# Design review: a minibinder against a bacterial HicB family protein

Target, a HicB family protein: MAKRAKKYTATVERDEAGWWVATVHGIVGVHTQGRTLEQVRERVREALAAARPGAILGEVVIKPQDLGALLRKVQAARQRAKKQDAEAQKLLRLAARELKAKGVGRRDAGELLGVSFQRVQQLVDE

Starting binder, 76 residues: MTEEELKKEKEKLTSLKKRMYESAKEGFRIEYREGSAPAEEMIDAYLERMKIIWNEVMGPLIPLLKKELKEIVEEE

Modelled complex:
Amino acid sequence: MAKRAKKYTATVERDEAGWWVATVHGIVGVHTQGRTLEQVRERVREALAAARPGAILGEVVIKPQDLGALLRKVQAARQRAKKQDAEAQKLLRLAARELKAKGVGRRDAGELLGVSFQRVQQLVDE
Amino acid sequence: MTEEELKKEKEKLTSLKKRMYESAKEGFRIEYREGSAPAEEMIDAYLERMKIIWNEVMGPLIPLLKKELKEIVEEE
Repeated sequence: MAKRAKKYTATVERDEAGWWVATVHGIVGVHTQGRTLEQVRERVREALAAARPGAILGEVVIKPQDLGALLRKVQAARQRAKKQDAEAQKLLRLAARELKAKGVGRRDAGELLGVSFQRVQQLVDE
Repeated sequence: MTEEELKKEKEKLTSLKKRMYESAKEGFRIEYREGSAPAEEMIDAYLERMKIIWNEVMGPLIPLLKKELKEIVEEE
């Protein structure tokens, strides 16, 4: 039976001098740092590879302590908006197809759905 | 750099970097207790990995770490 490569996660915190400091969980002694988030993500991968060849880097959780709770609220609000938009687009597509199936013309369907008749055609063709 | 100069540089580290330093010592202690290779070989291999992990930011403290890993071997 094939063995799965072990997956490790990491957390990133900002220190009082402005460095991003990463900790690899599950391995004692594997910490690295970078000046930017991009740099520290690269260095975490390199640090893990050095400590455990063949291991896979999984989730990297950024803890931006300088910004506190406001950033978490922003991210949560954006996530909720994205989900609602996807749901609305799904319903709009279903409605456009139903109106076409009932023989409603594209211009009338657009007026009913609040979109252009060109958008109605796109929704049906998706 | 002298040992005294290196110890002063270690004292200047931020709190997170001091945790990094002490974590590296504990990581070696765990490997040493579990390993069976000669101590000098284990120290050298560990330090080679730490050069990569610590990179240019903490890498200058590697000579101090080496001395402290030798102390760990003596304690064990």

The site spans target strand residues E13 to D15, W19, V21 and H31 to Q33, loop residues E16, A17 and V28 to V30, and a helical face that includes R43, A47 and A50. The binder meets it with helices 2 and 3 and their neighboring loops. All structures and binding outcomes here are computed from predicted complexes, not measured.

## G27M and N55S

Predicted affinity falls sharply with G27M and N55S, and the candidate cannot be placed reliably. Binder G27 lies just against target V28, where methionine may not fit. Binder N55 hydrogen-bonds to target T32 and Q33, which serine may not reach. Either substitution could be responsible.

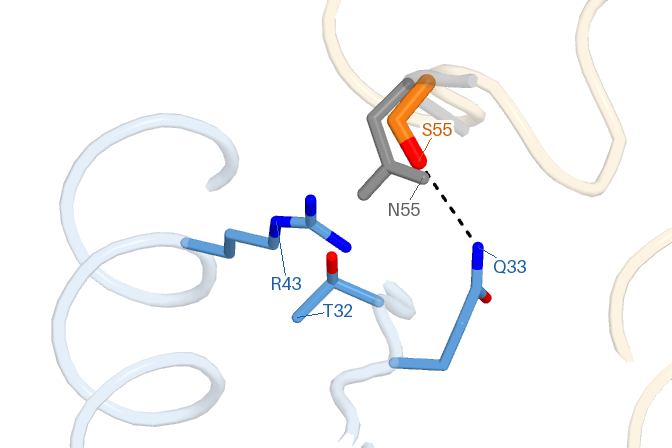
N55S near target T32, Q33 and R43, with the old side chain gray, the new one orange and target residues blue. Each close-up shows one of several predicted models, with close polar atoms joined by dashes; the description keeps to bonds found in a majority of the models.

## S23G and R49K

This pair scores far below the starting design, with no dependable binding mode. Glycine removes the helix 2 hydroxyl that hydrogen-bonds to target H31 and the G29 backbone. Lysine keeps a positive charge where binder R49 rests against target A50, close to the like-charged target R52.

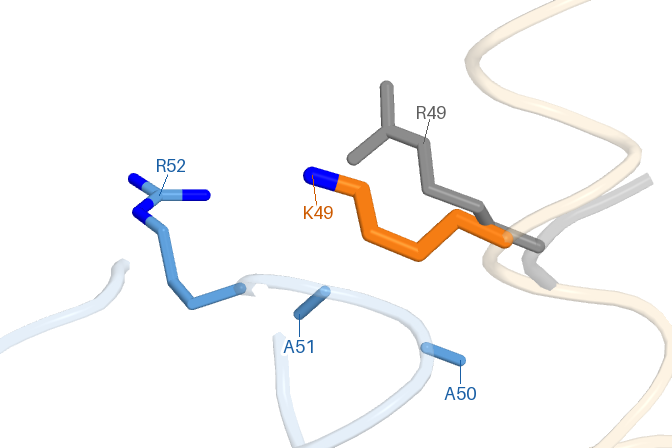
R49K overlaid on the earlier pose, with target A50, A51 and R52.

## L16M and S23P

L16M with S23P is far inferior by the score, and its placement is uncertain. Binder L16 sits among target E13, D15 and V21. Methionine keeps its hydrophobic character, whereas proline removes the S23 hydroxyl and probably distorts helix 2.

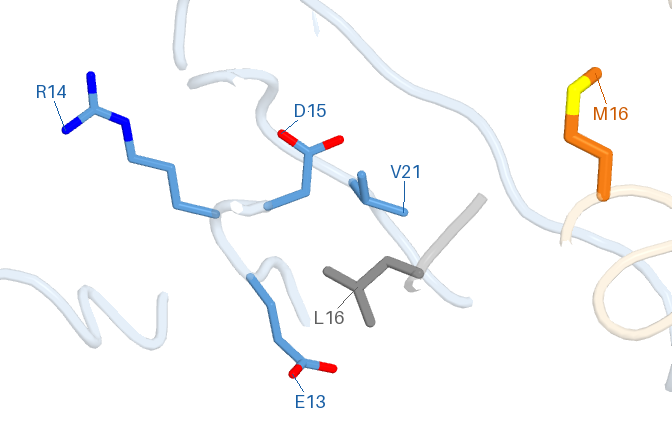
L16M overlaid on the earlier pose, with target E13, R14, D15 and V21.

## K17Q

K17Q raises predicted affinity greatly and becomes the working design. In helix 2, lysine forms a salt bridge with target D15 and leans on target W19. Glutamine instead lies against target Q33 and hydrogen-bonds to it, while binder W54 and N55 give up their bonds to that residue. A neutral amide appears to suit this spot better than a long cation.

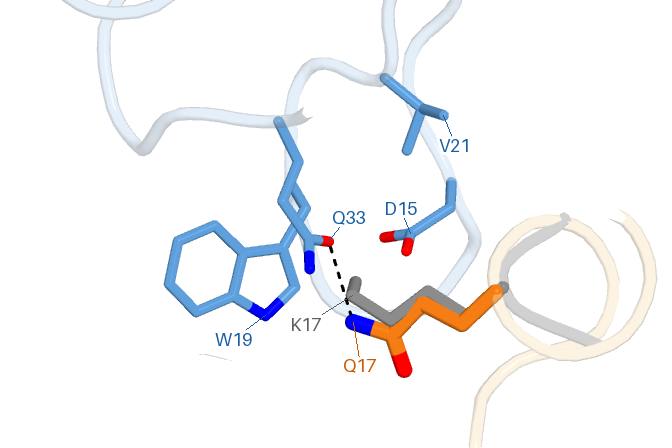
K17Q with target D15, W19, V21 and Q33.

## Y46R

Y46R scores far below the working design and yields no trustworthy complex. The helix 3 tyrosine only grazes target V28 and G29, so its contacts explain little. It may support the binder's fold, or a charge may be unwelcome beside this nonpolar loop.

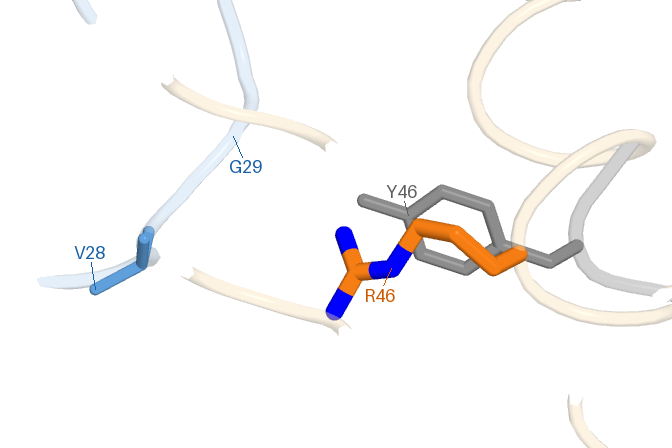
Y46R overlaid on the earlier pose, with target V28 and G29.

## S15K and Q17T

With S15K and Q17T, predicted affinity drops steeply and the docking becomes unreliable. Binder S15 hydrogen-bonds to target E16, and lysine's complementary charge does not save the candidate. Threonine may be too short to replace binder Q17 at target Q33.

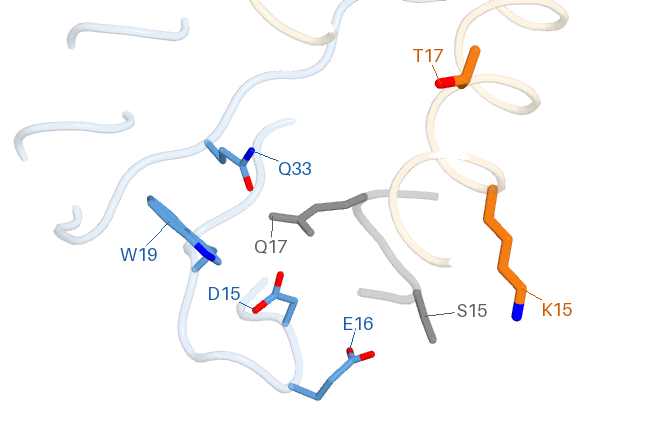
Q17T and S15K overlaid on the earlier pose, with target D15, E16, W19 and Q33.

## Q17N, E31D, I53N and W54L

Together these substitutions are far inferior by the score. The shorter N17 loses target Q33 and only skims target D15 and V21. Binder D31 drops a faint contact with target R52, and L54 stays peripheral. N53 keeps the backbone bond to target T32 but sets a polar group against target A47. Positions 17 and 53 are plausible causes, though neither is isolated.

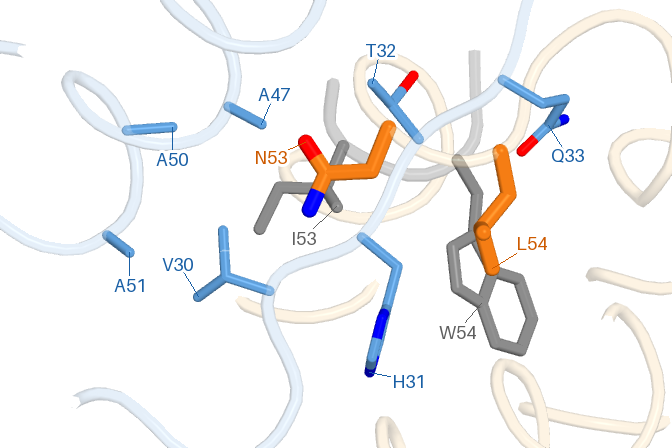
I53N and W54L with target V30, H31, T32, Q33, A47, A50 and A51.

## S23G and R49K with Q17 present

The pair now scores above the working design and is carried forward. Binder G23 trades the serine's hydrogen bonds for light contact with target V28, G29 and H31, while K49 stays against target A50 without the close approach to target R52. Reduced repulsion may help. Since the same pair fares badly alongside K17, its effect evidently depends on the rest of the binder.

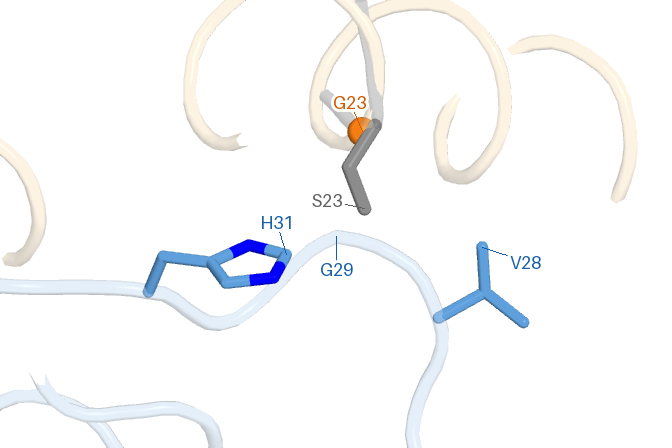
S23G with target V28, G29 and H31.

## A24V and N55L

Predicted affinity falls a long way with A24V and N55L. Binder V24 adds bulk near target G29 and H31, and L55 loses asparagine's hydrogen bonds to target T32 and R43. Binder M20 and I52 also lose contact with target V21 and A50, respectively, suggesting that the helices shift.

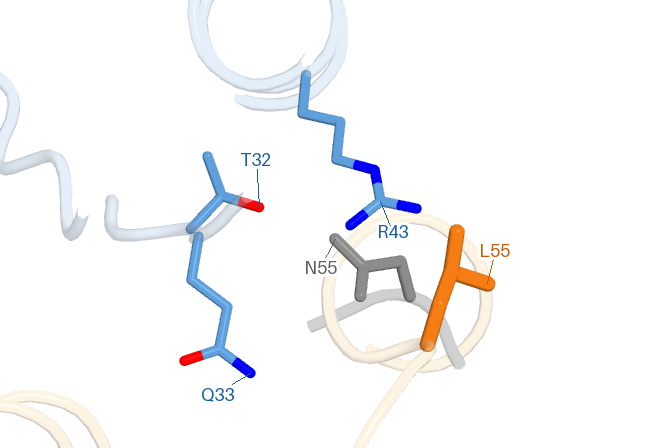
N55L with target T32, Q33 and R43.

## N55G

N55G scores about level with the working design and is not kept. The loop loses its side-chain bonds to target T32 and R43, and binder E56 its salt bridge to R43. In apparent compensation, the binder's I52 backbone bonds to R43 and its I53 reaches target V30. Asparagine therefore looks dispensable, which casts suspicion on A24V in the previous candidate.

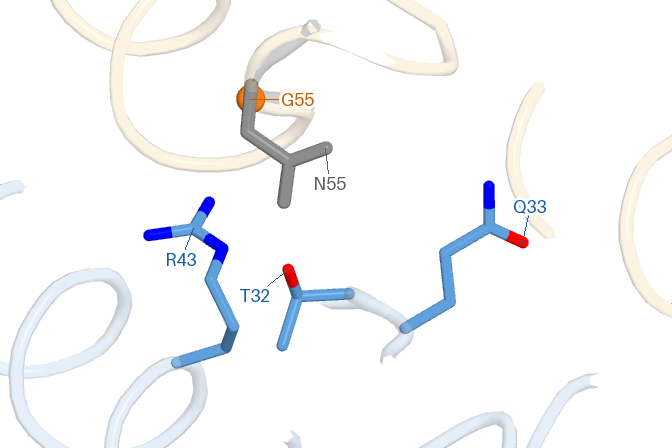
N55G with target T32, Q33 and R43.

## R19E

R19E is far inferior by the score, leaving no credible pose. Binder R19, in helix 2, forms a salt bridge with target E13. Reversing the charge probably turns that attraction into repulsion.

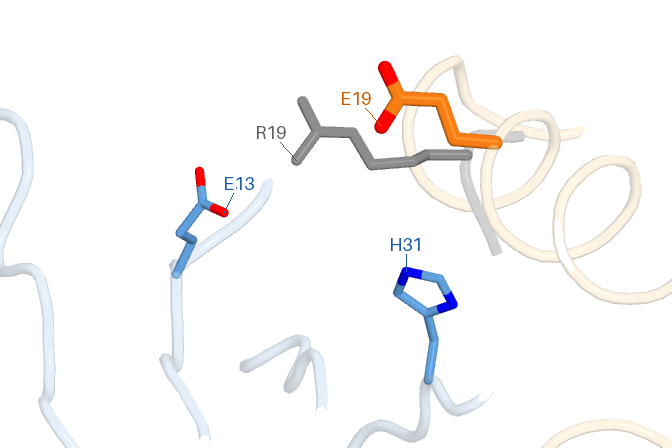
R19E overlaid on the earlier pose, with target E13 and H31.

## T14S and L16V

This candidate scores below the working design. Binder S14 keeps threonine's contacts with target D15 and E16, but the shorter V16 no longer reaches target E13. Binder Q17 and M20 also let go of target Q33, which bonds again to binder W54 and N55. The smaller residue at 16 is the likelier cause.

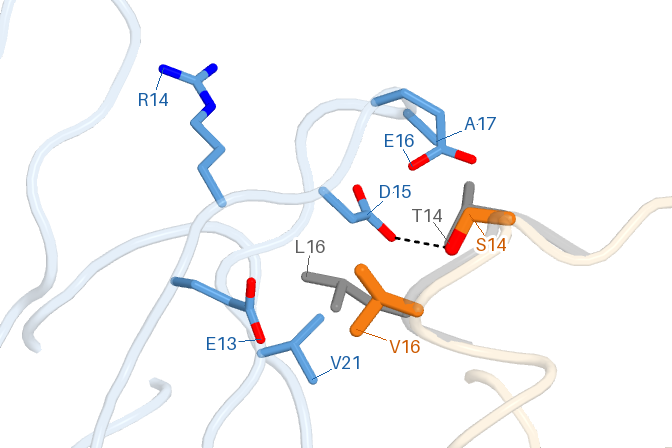
L16V and T14S with target E13, R14, D15, E16, A17 and V21.

## E26Q

Predicted affinity is essentially unchanged by E26Q, so the working design stands. Both helix 2 side chains rest against target V28, a contact that seems indifferent to charge.

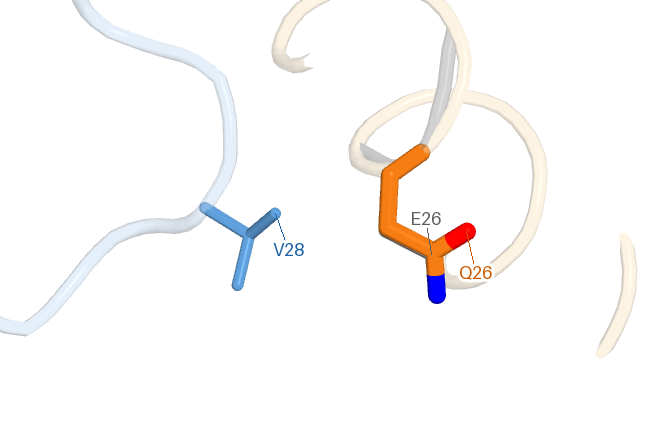
E26Q with target V28.

## T14S and Q17E

T14S with Q17E lowers predicted affinity severely, and no pose is well supported. Serine has already proved able to keep binder T14's contacts. Glutamate is more suspect: it cannot donate a hydrogen bond to target Q33 and brings negative charge near target D15.

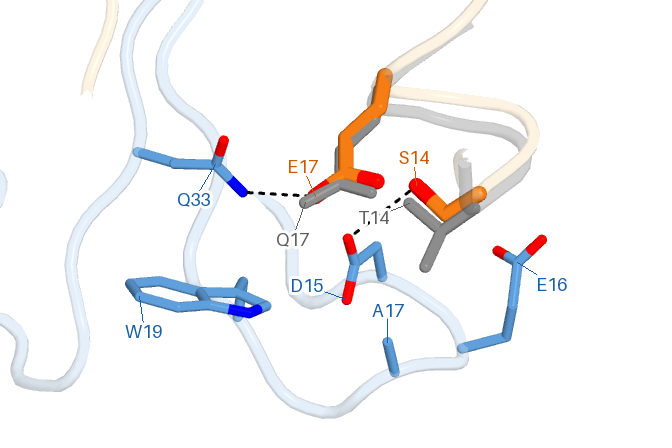
T14S and Q17E overlaid on the earlier pose, with target D15, E16, A17, W19 and Q33.

## E26Q, M42Q, I53Y and N55L

This combination is superior by the score and becomes the working design. Binder Q26 stays against target V28, and position 42 has no lasting target contact before or after. Y53 keeps target A47 and the T32 backbone bond while extending to target V30. L55 lies along target R43 without hydrogen bonding, and binder E56 gains contact with target W19 and a backbone bond to target Q33. Tyrosine's wider coverage is a plausible contributor, but the credit belongs to the set.

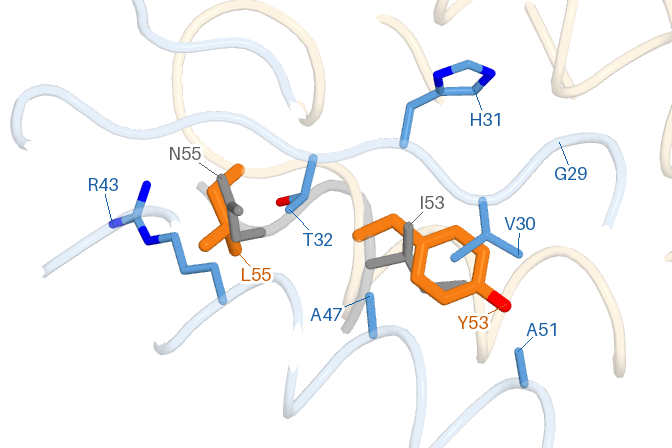
I53Y and N55L with target G29, V30, H31, T32, R43, A47 and A51.

## E56K

Predicted affinity falls with E56K, which is not kept. The loop glutamate touches target W19, bonds through its backbone to target Q33 and forms a salt bridge with target R43. Lysine holds none of these, probably because R43 repels it.

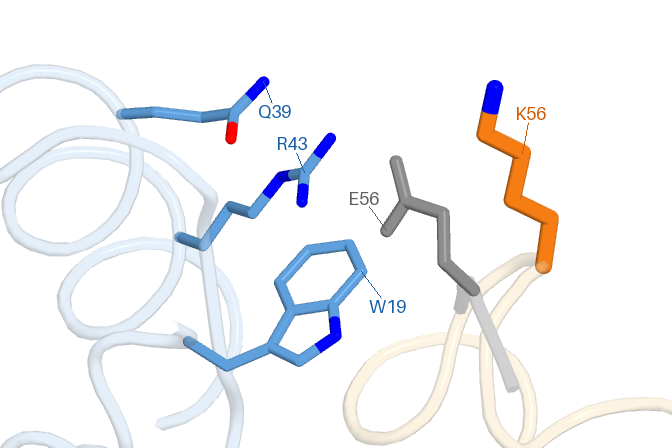
E56K with target W19, Q39 and R43.

## The resulting design

The best design carries K17Q, S23G, E26Q, M42Q, R49K, I53Y and N55L. It scores far above the start, and its interface is predicted with confidence.

Final sequence: MTEEELKKEKEKLTSLQKRMYEGAKQGFRIEYREGSAPAEEQIDAYLEKMKIYWLEVMGPLIPLLKKELKEIVEEE

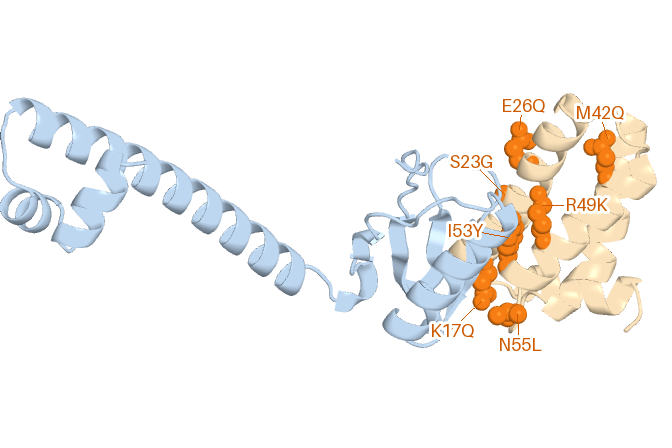
The final complex, with the target pale blue, the binder pale orange and side chains that differ from the start as orange spheres.

## What this target wants

The predictions favor glutamine at binder position 17, facing target Q33, the clearest gain from a single substitution. They also favor complementary charges: binder R19 against target E13, and binder E56 against target R43.

Around these, the models favor a hydroxyl at binder 14 for target D15, and long hydrophobic side chains at binder 16 and 20 over the strands around target V21. Binder I30 covers target V28, binder I52 covers target A50, and a large, mostly nonpolar residue at binder 53 spans target V30 and A47. Binder 26 accepts glutamate or glutamine, and binder 55 need not hydrogen-bond.

The predictions argue against reversing the charge at binder 19 or 56, and against arginine in place of binder Y46. On weaker evidence from combined substitutions, they also disfavor short or acidic residues at binder 17, a shorter side chain at 16, proline at 23, and extra bulk at 24 or 27 beside the target's V28–G29 loop.